# Reading a Minibinder Interface, Substitution by Substitution

The surface this binder covers belongs to a nucleotidyltransferase domain from bacteria. It is a mixed surface: greasy and aromatic patches on helices and strands, ringed by acidic side chains, with a few basic ones at one edge. The binder is a 71-residue minibinder that lays two helices and the loop between them across it.

Target sequence: MVAAESEIVVIALIVDNTVQIAELCRRQIVRKLEVFGSATTDRFDSATSDVDMIVDLEPYSDDIADRYLDLAYGLEEILGRSVDLITSRSIRNPYFRLAVDSQRETVYEDVNREAAA

Starting design: MSEEERKIERFEEYFEKFFRRLKNMPFSDDRFILMEELIDYWAKKYPDNPEEAEELKEEFKEIKKEIEEEQ

In the starting model, the binder's helix 1 ran along the target's Y68, L69, A72 and Y73 through F11 and Y14, while K17 and R21 paired with the target's E76 and D50. In the connecting loop, F27 met the target's Y95 and F96. Helix 2 set L34 and L38 against the target's Y68, with D30 near R92 and N93, E37 opposite R89, and K45 opposite D66.

Structures and outcomes alike were computed, not measured: a model built each complex and estimated how well its two sides fit, so real binding remains unknown. Each variant was compared with the parent, the running best. A favored variant became the next parent; otherwise the parent stood.

## E37R with Y46R

This pair of substitutions, in helix 2 and the loop just after it, was strongly disfavored by the calculation. In the parent, E37 formed a salt bridge with the target's R89 and packed on its Y60, while Y46 hydrogen-bonded to the target's D66. The variant's pose was too uncertain to read new contacts from. Arginine at 37 would place positive charge near the target's positive R89, a likely problem, though the pair cannot show which substitution mattered more.

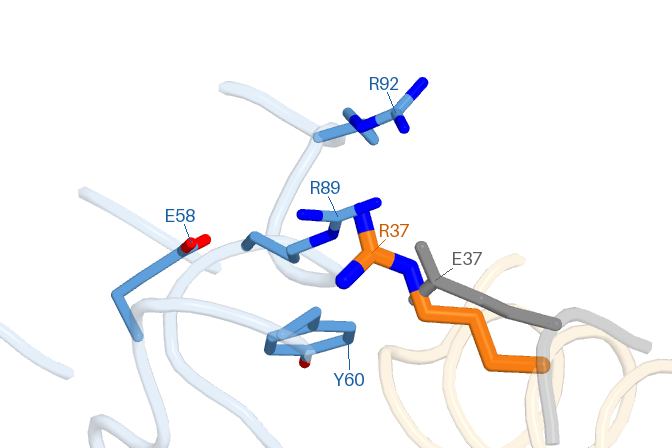
E37R, with the variant laid onto the earlier design's pose, near target residues E58, Y60, R89 and R92; the old side chain is gray, the new one orange and the target blue. Throughout, dashed lines are the polar contacts of just the one model drawn; the text goes by what most predictions agree on, which may be fewer bonds.

## R21P

The calculation strongly disfavored R21P, a substitution near the end of helix 1. The parent's R21 made a salt bridge with the target's D50, a side-chain hydrogen bond to the backbone of V83, and packing on D84. No reliable pose emerged for the variant. Proline has no positive charge to offer these acids and tends to disrupt helices, which probably explains the result.

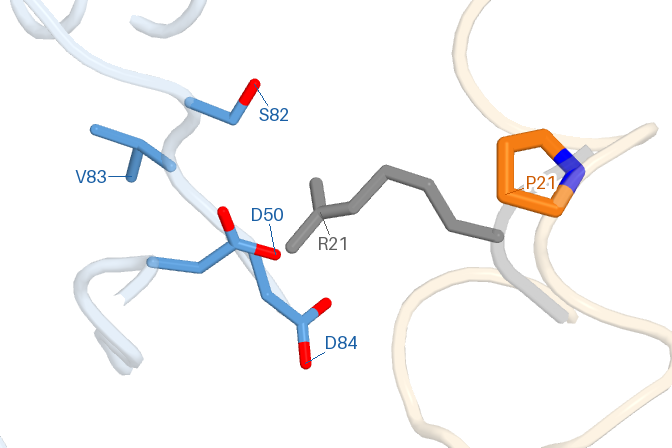
R21P, with the variant laid onto the earlier design's pose, near target residues D50, S82, V83 and D84.

## K45H

K45H, near the end of helix 2, was also strongly disfavored. In the parent, K45 packed on the target's D63 and formed a salt bridge with its D66. The model could not place the variant with confidence. Histidine is mostly uncharged at neutral pH, so a weaker attraction to this acidic patch is a reasonable inference.

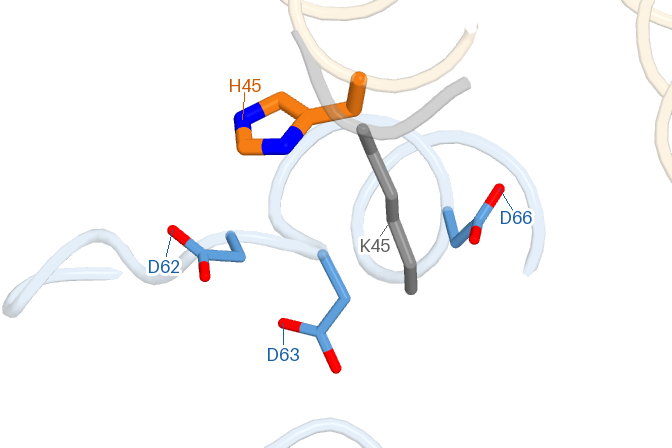
K45H near target residues D62, D63 and D66.

## Y41F

With Y41F, in helix 2, the calculation was indifferent: the variant ranked level with the parent, which was kept. The phenylalanine packed on the same target residues as the tyrosine had, Y60, S61 and I64. The binder's W42 lost its packing on the target's A65, without visible cost. The substitution removed only a hydroxyl, so the aromatic ring seems to do most of the work here.

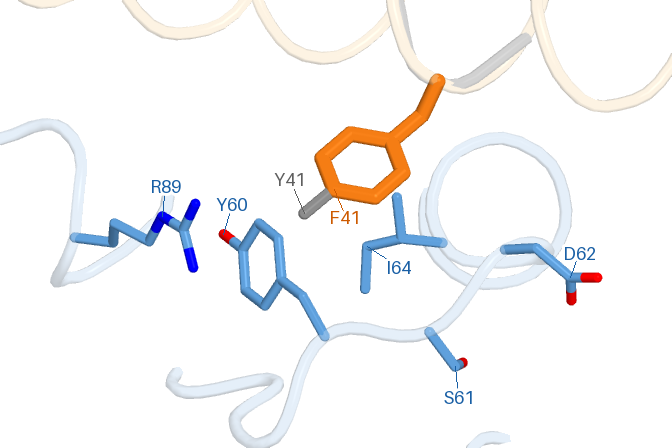
Y41F near target residues Y60, S61, D62, I64 and R89.

## L38S

L38S, in the middle of helix 2, was strongly disfavored by the calculation. The parent's L38 packed on the target's A65 and Y68, in the greasy part of the interface. The variant gave no trustworthy pose. Serine is small and polar, and probably could not replace the hydrophobic contact that leucine supplied.

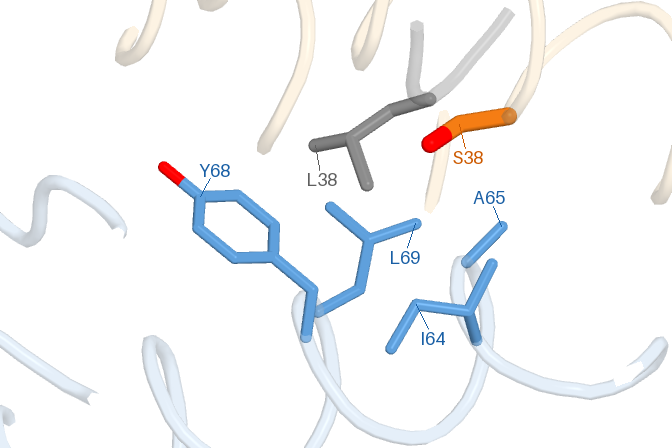
L38S near target residues I64, A65, Y68 and L69.

## K7H

K7H, early in helix 1, was neither favored nor disfavored, and the parent stayed. K7 had only a marginal contact with the target's D66, and H7 had much the same. W42 again lost its packing on the target's A65. With so little contact to begin with, there was probably little to lose.

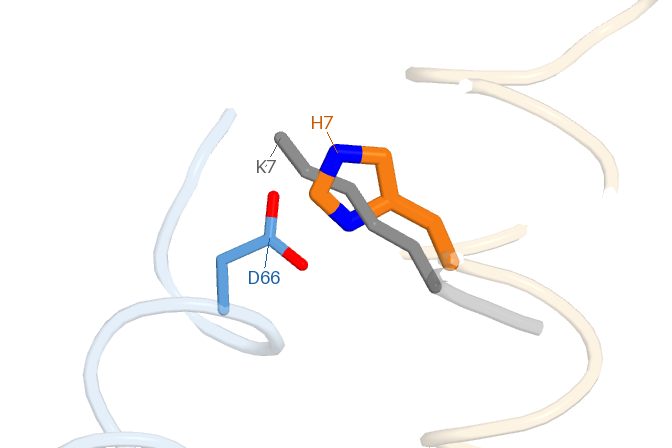
K7H near target residue D66.

## Y41I

This second substitution at position 41, Y41I, was disfavored by the calculation. Isoleucine still packed on the target's Y60 and I64 but no longer on S61. Elsewhere, the binder's R10 gained packing on the target's L69, while F27 lost Y95 and K45 lost D63. Y41F had kept the ring and held level; Y41I removed it, which suggests that this spot prefers an aromatic side chain.

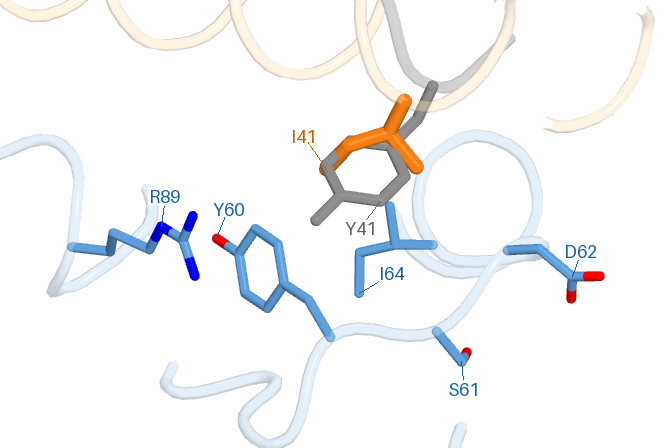
Y41I near target residues Y60, S61, D62, I64 and R89.

## F11L with R31Y

Together, F11L in helix 1 and R31Y in helix 2 were favored by the calculation, and this variant became the new parent. L11 packed on the target's L69, just as F11 had. At position 31, a salt bridge with the target's D84 gave way to packing of the tyrosine on I86 and F96. The binder's K7 also gained a salt bridge with the target's D66, while W42 lost A65. An aromatic side chain suits the hydrophobic pair I86 and F96, but the two substitutions were never separated, so neither can claim the gain.

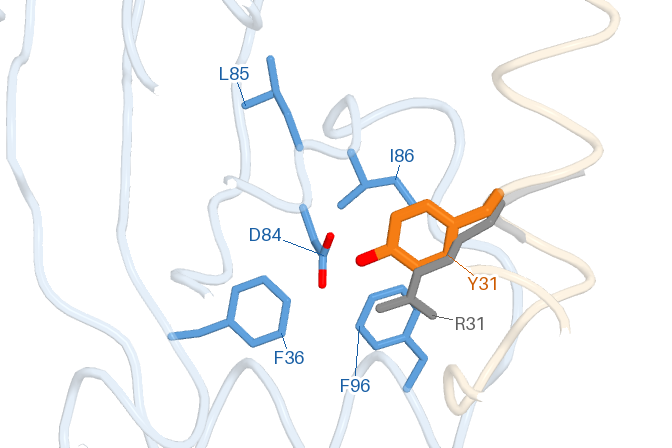
R31Y near target residues F36, D84, L85, I86 and F96.

## Y31V

Y31V, at one of the positions just changed, made no real difference to the calculation, and the parent kept Y31. Valine had only a slight contact with the target's I86 and none listed with F96, and F27 lost Y95. In partial exchange, the binder's Y14 gained side-chain hydrogen bonds to the backbone of the target's V83 and L85, and F18 packed on I86. These gains may have offset the losses.

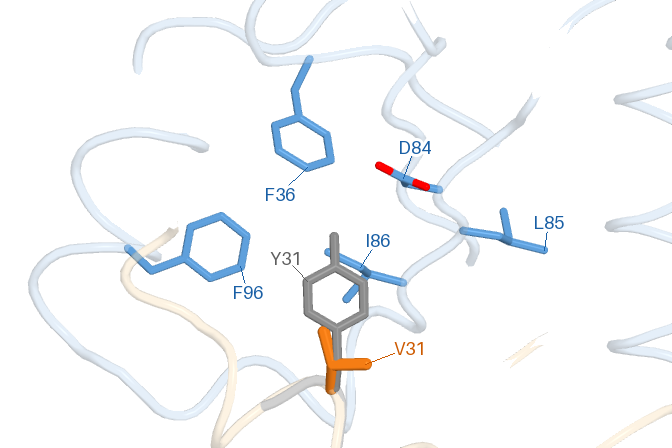
Y31V near target residues F36, D84, L85, I86 and F96.

## K7Y with R10P

K7Y and R10P, both in helix 1, were strongly disfavored as a pair. In the parent, K7 formed a salt bridge with the target's D66, and R10 formed one with D70 while packing on L69. The variant's pose was not dependable. The pair removed two positive charges facing acids and put a proline within a helix; any of these could have hurt, and the result does not separate them.

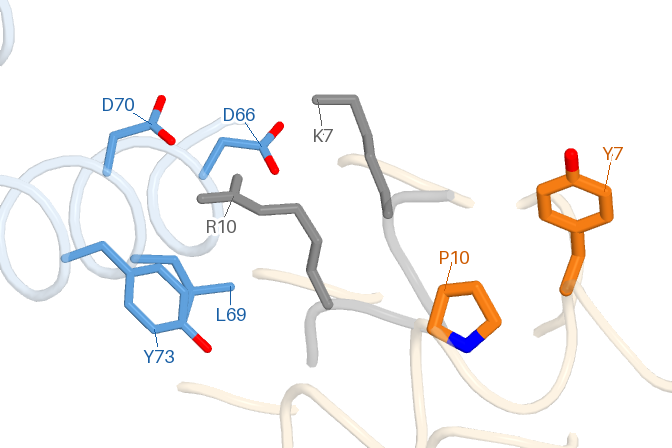
R10P and K7Y, with the variant laid onto the earlier design's pose, near target residues D66, L69, D70 and Y73.

## Y31F with Y41L

Y31F and Y41L, both in helix 2, were strongly disfavored together. The parent's Y31 packed on the target's I86 and F96, and its Y41 on Y60, S61 and I64. Neither new side chain could be placed reliably. Y41L removed a ring, as Y41I had, which makes it the likelier source of trouble, but this variant alone cannot prove it.

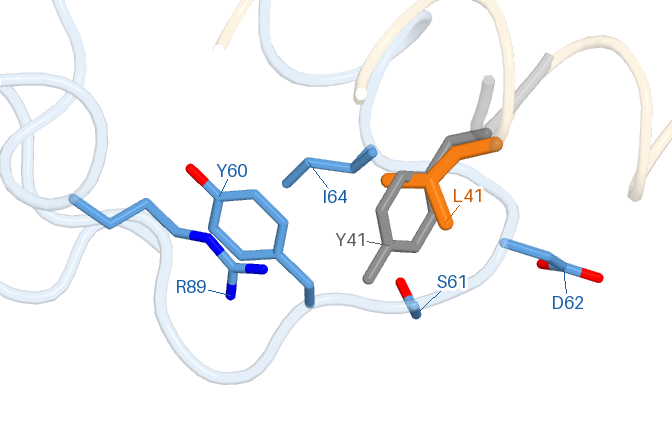
Y41L, with the variant laid onto the earlier design's pose, near target residues Y60, S61, D62, I64 and R89.

## I33W with E37Y

I33W and E37Y, on helix 2, were disfavored by the calculation as a pair. W33 packed on the target's R89, S90 and R92, one residue more than I33 had reached. Y37 packed on Y60 and hydrogen-bonded to Y60, T87 and S90, but the parent's salt bridge between E37 and the target's R89 was gone. More contacts did not mean a better prediction; the lost charge pairing may be why, though the bulky W33 cannot be ruled out.

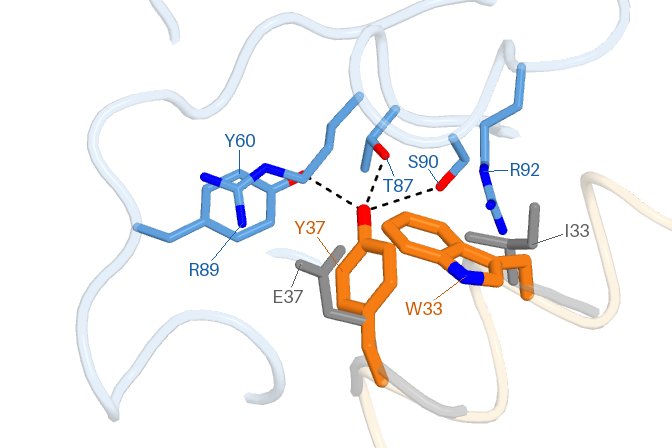
E37Y and I33W near target residues Y60, T87, R89, S90 and R92.

## F18Y

F18Y, in helix 1, was disfavored. The parent's F18 had only a marginal contact with the target's D84, and Y18 held no steady contact with the target at all. Such a small change in contacts does not really explain the drop.

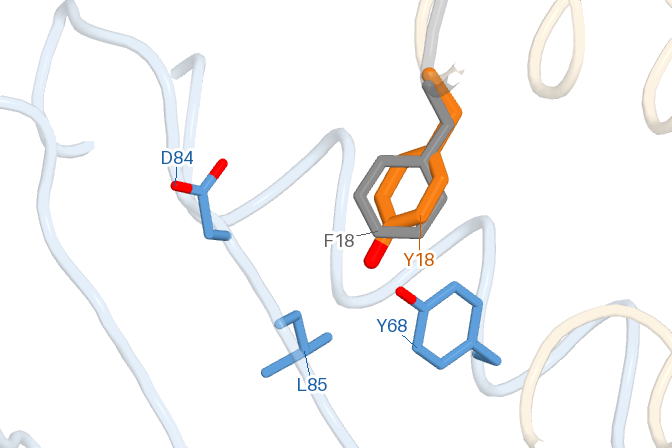
F18Y near target residues Y68, D84 and L85.

## R21I

R21I, a second substitution at position 21, was strongly disfavored. In the current parent, R21 formed a salt bridge with the target's D84. I21 instead packed on Y68 and A72, and the whole pose shifted. K17 gained packing on the target's Y73, but K7 lost its salt bridge with D66, L11 its packing on L69, and Y14 its hydrogen bond to Y68. Like proline, isoleucine has no charge to pair with the target's acids, which fits both results here.

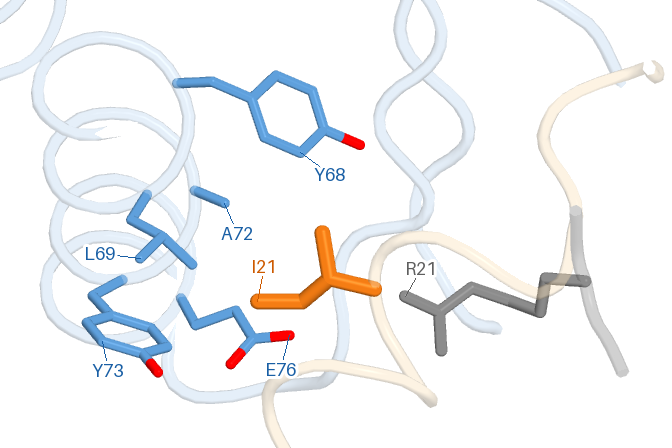
R21I, with the old binder laid onto the new pose, near target residues Y68, L69, A72, Y73 and E76.

## D30G with L34V

D30G and L34V, at the start of helix 2 and one turn on, were strongly disfavored as a pair. The parent's D30 packed on the target's S90, I91, R92, N93 and F96, and its side chain hydrogen-bonded to the backbone of R92 and N93. G30 kept only a faint contact with I86. V34, by contrast, packed on the same residues as L34: Y68, I86 and T87. The contacts therefore point towards D30G, since glycine has no side chain to make those bonds, but the pair was not split.

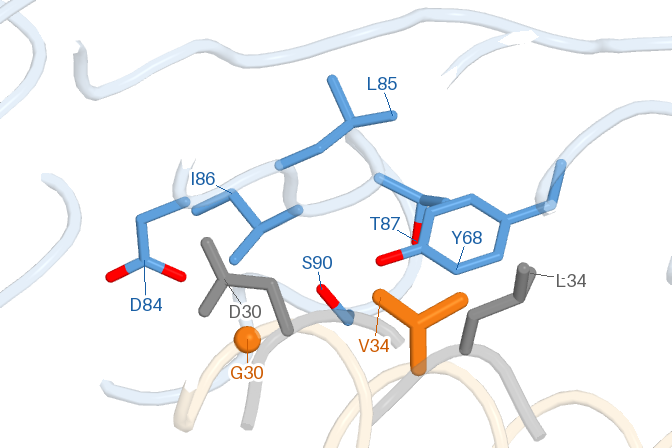
D30G and L34V, with the old binder laid onto the new pose, near target residues Y68, D84, L85, I86, T87 and S90.

## L34Y

L34Y, tested alone in helix 2, was strongly disfavored by the calculation. The parent's L34 packed on the target's Y68, I86 and T87. The tyrosine variant had no pose firm enough to interpret. Tyrosine is larger and more polar than leucine, so it may simply have fitted this spot poorly.

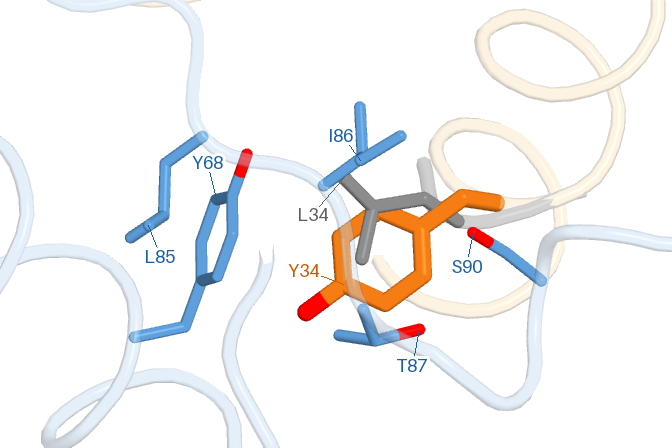
L34Y near target residues Y68, L85, I86, T87 and S90.

## R10L

R10L, in helix 1, was strongly disfavored. The parent's R10 packed on the target's L69 and formed a salt bridge with D70; L10 only grazed L69. Around it, Y14 lost its hydrogen bond to the target's Y68 and its packing on Y73, and I33 lost S90. Leucine cannot pair with an acid, so the missing charge is the likely cause.

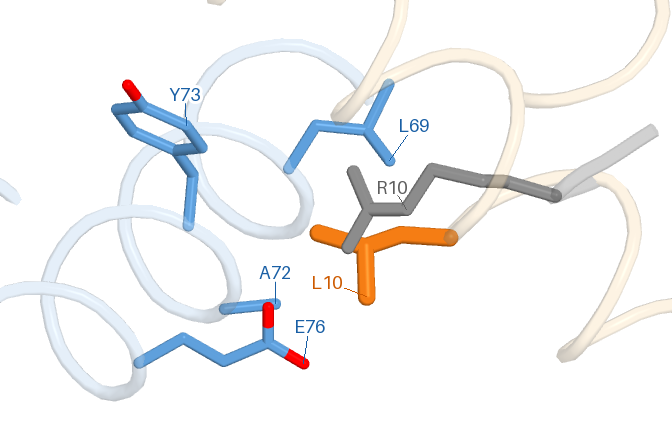
R10L, with the old binder laid onto the new pose, near target residues L69, A72, Y73 and E76.

## E37D

E37D, in helix 2, was favored by the calculation, and the variant became the parent. D37 kept the salt bridge with the target's R89 but gave up the packing on Y60 and R89 that E37 had made. Aspartate carries the same negative charge on a shorter side chain. That explains why the pairing survived, but the contacts do not show why the shorter acid ranked higher.

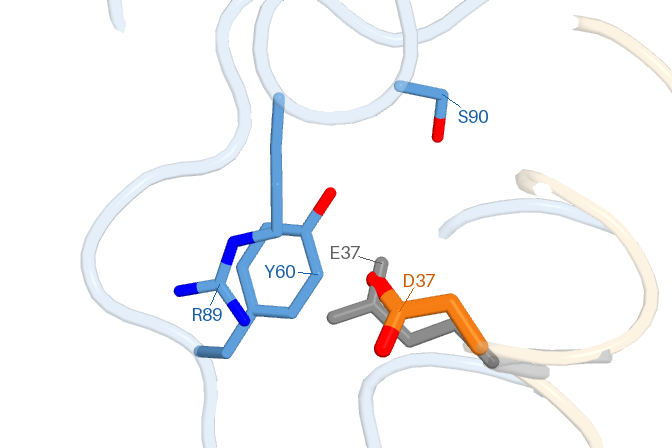
E37D near target residues Y60, R89 and S90.

## The overall best design

The best design was this E37D variant, which carried F11L, R31Y and E37D relative to the start and was strongly favored over it by the calculation. Its interface was modelled with confidence.

Final design: MSEEERKIERLEEYFEKFFRRLKNMPFSDDYFILMEDLIDYWAKKYPDNPEEAEELKEEFKEIKKEIEEEQ

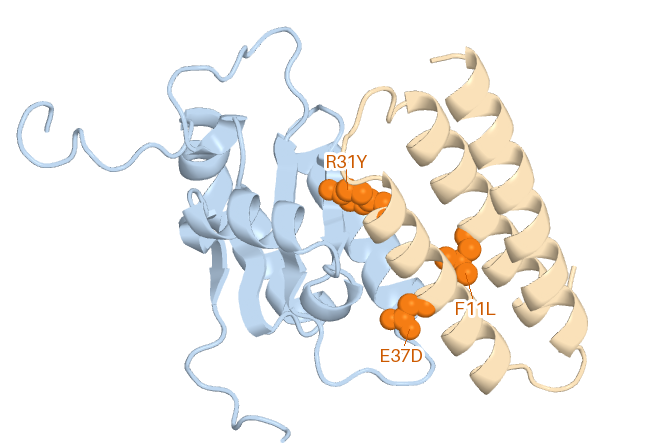
The whole final complex, with the target pale blue, the binder pale orange and the side chains that differ from the start shown as orange spheres.

## What this target wants from a binder

The predictions favored positive charge from helix 1 against the target's acids. In the final model, R10 paired with D66 and D70, and R21 with D50 and D84. Losing arginine at 21 was strongly disfavored twice, and at 10 once on its own. K7 also paired with D66, but histidine there was neutral when tested in the starting design. On helix 2, K45 was needed near the target's D62, D63 and D66.

Along the target's Y68, the predictions favored leucine at 34 and 38, and disfavored tyrosine at 34 and serine at 38. Position 41 called for an aromatic ring: phenylalanine matched tyrosine, and isoleucine did not. Position 31 was more forgiving, since valine equalled tyrosine. Position 18 favored phenylalanine over tyrosine, for reasons the contacts leave open.

Opposite the target's R89, position 37 called for an acid, with aspartate preferred to glutamate; the arginine and tyrosine tried there failed only in company with other substitutions. D30 probably matters for its bonds to the backbone of R92 and N93, though it too was tested only in a pair.

What to avoid, by these predictions, is trading a charge that faces an opposite charge for a neutral side chain, putting a small polar residue in the greasy centre, or counting contacts as if each were worth the same.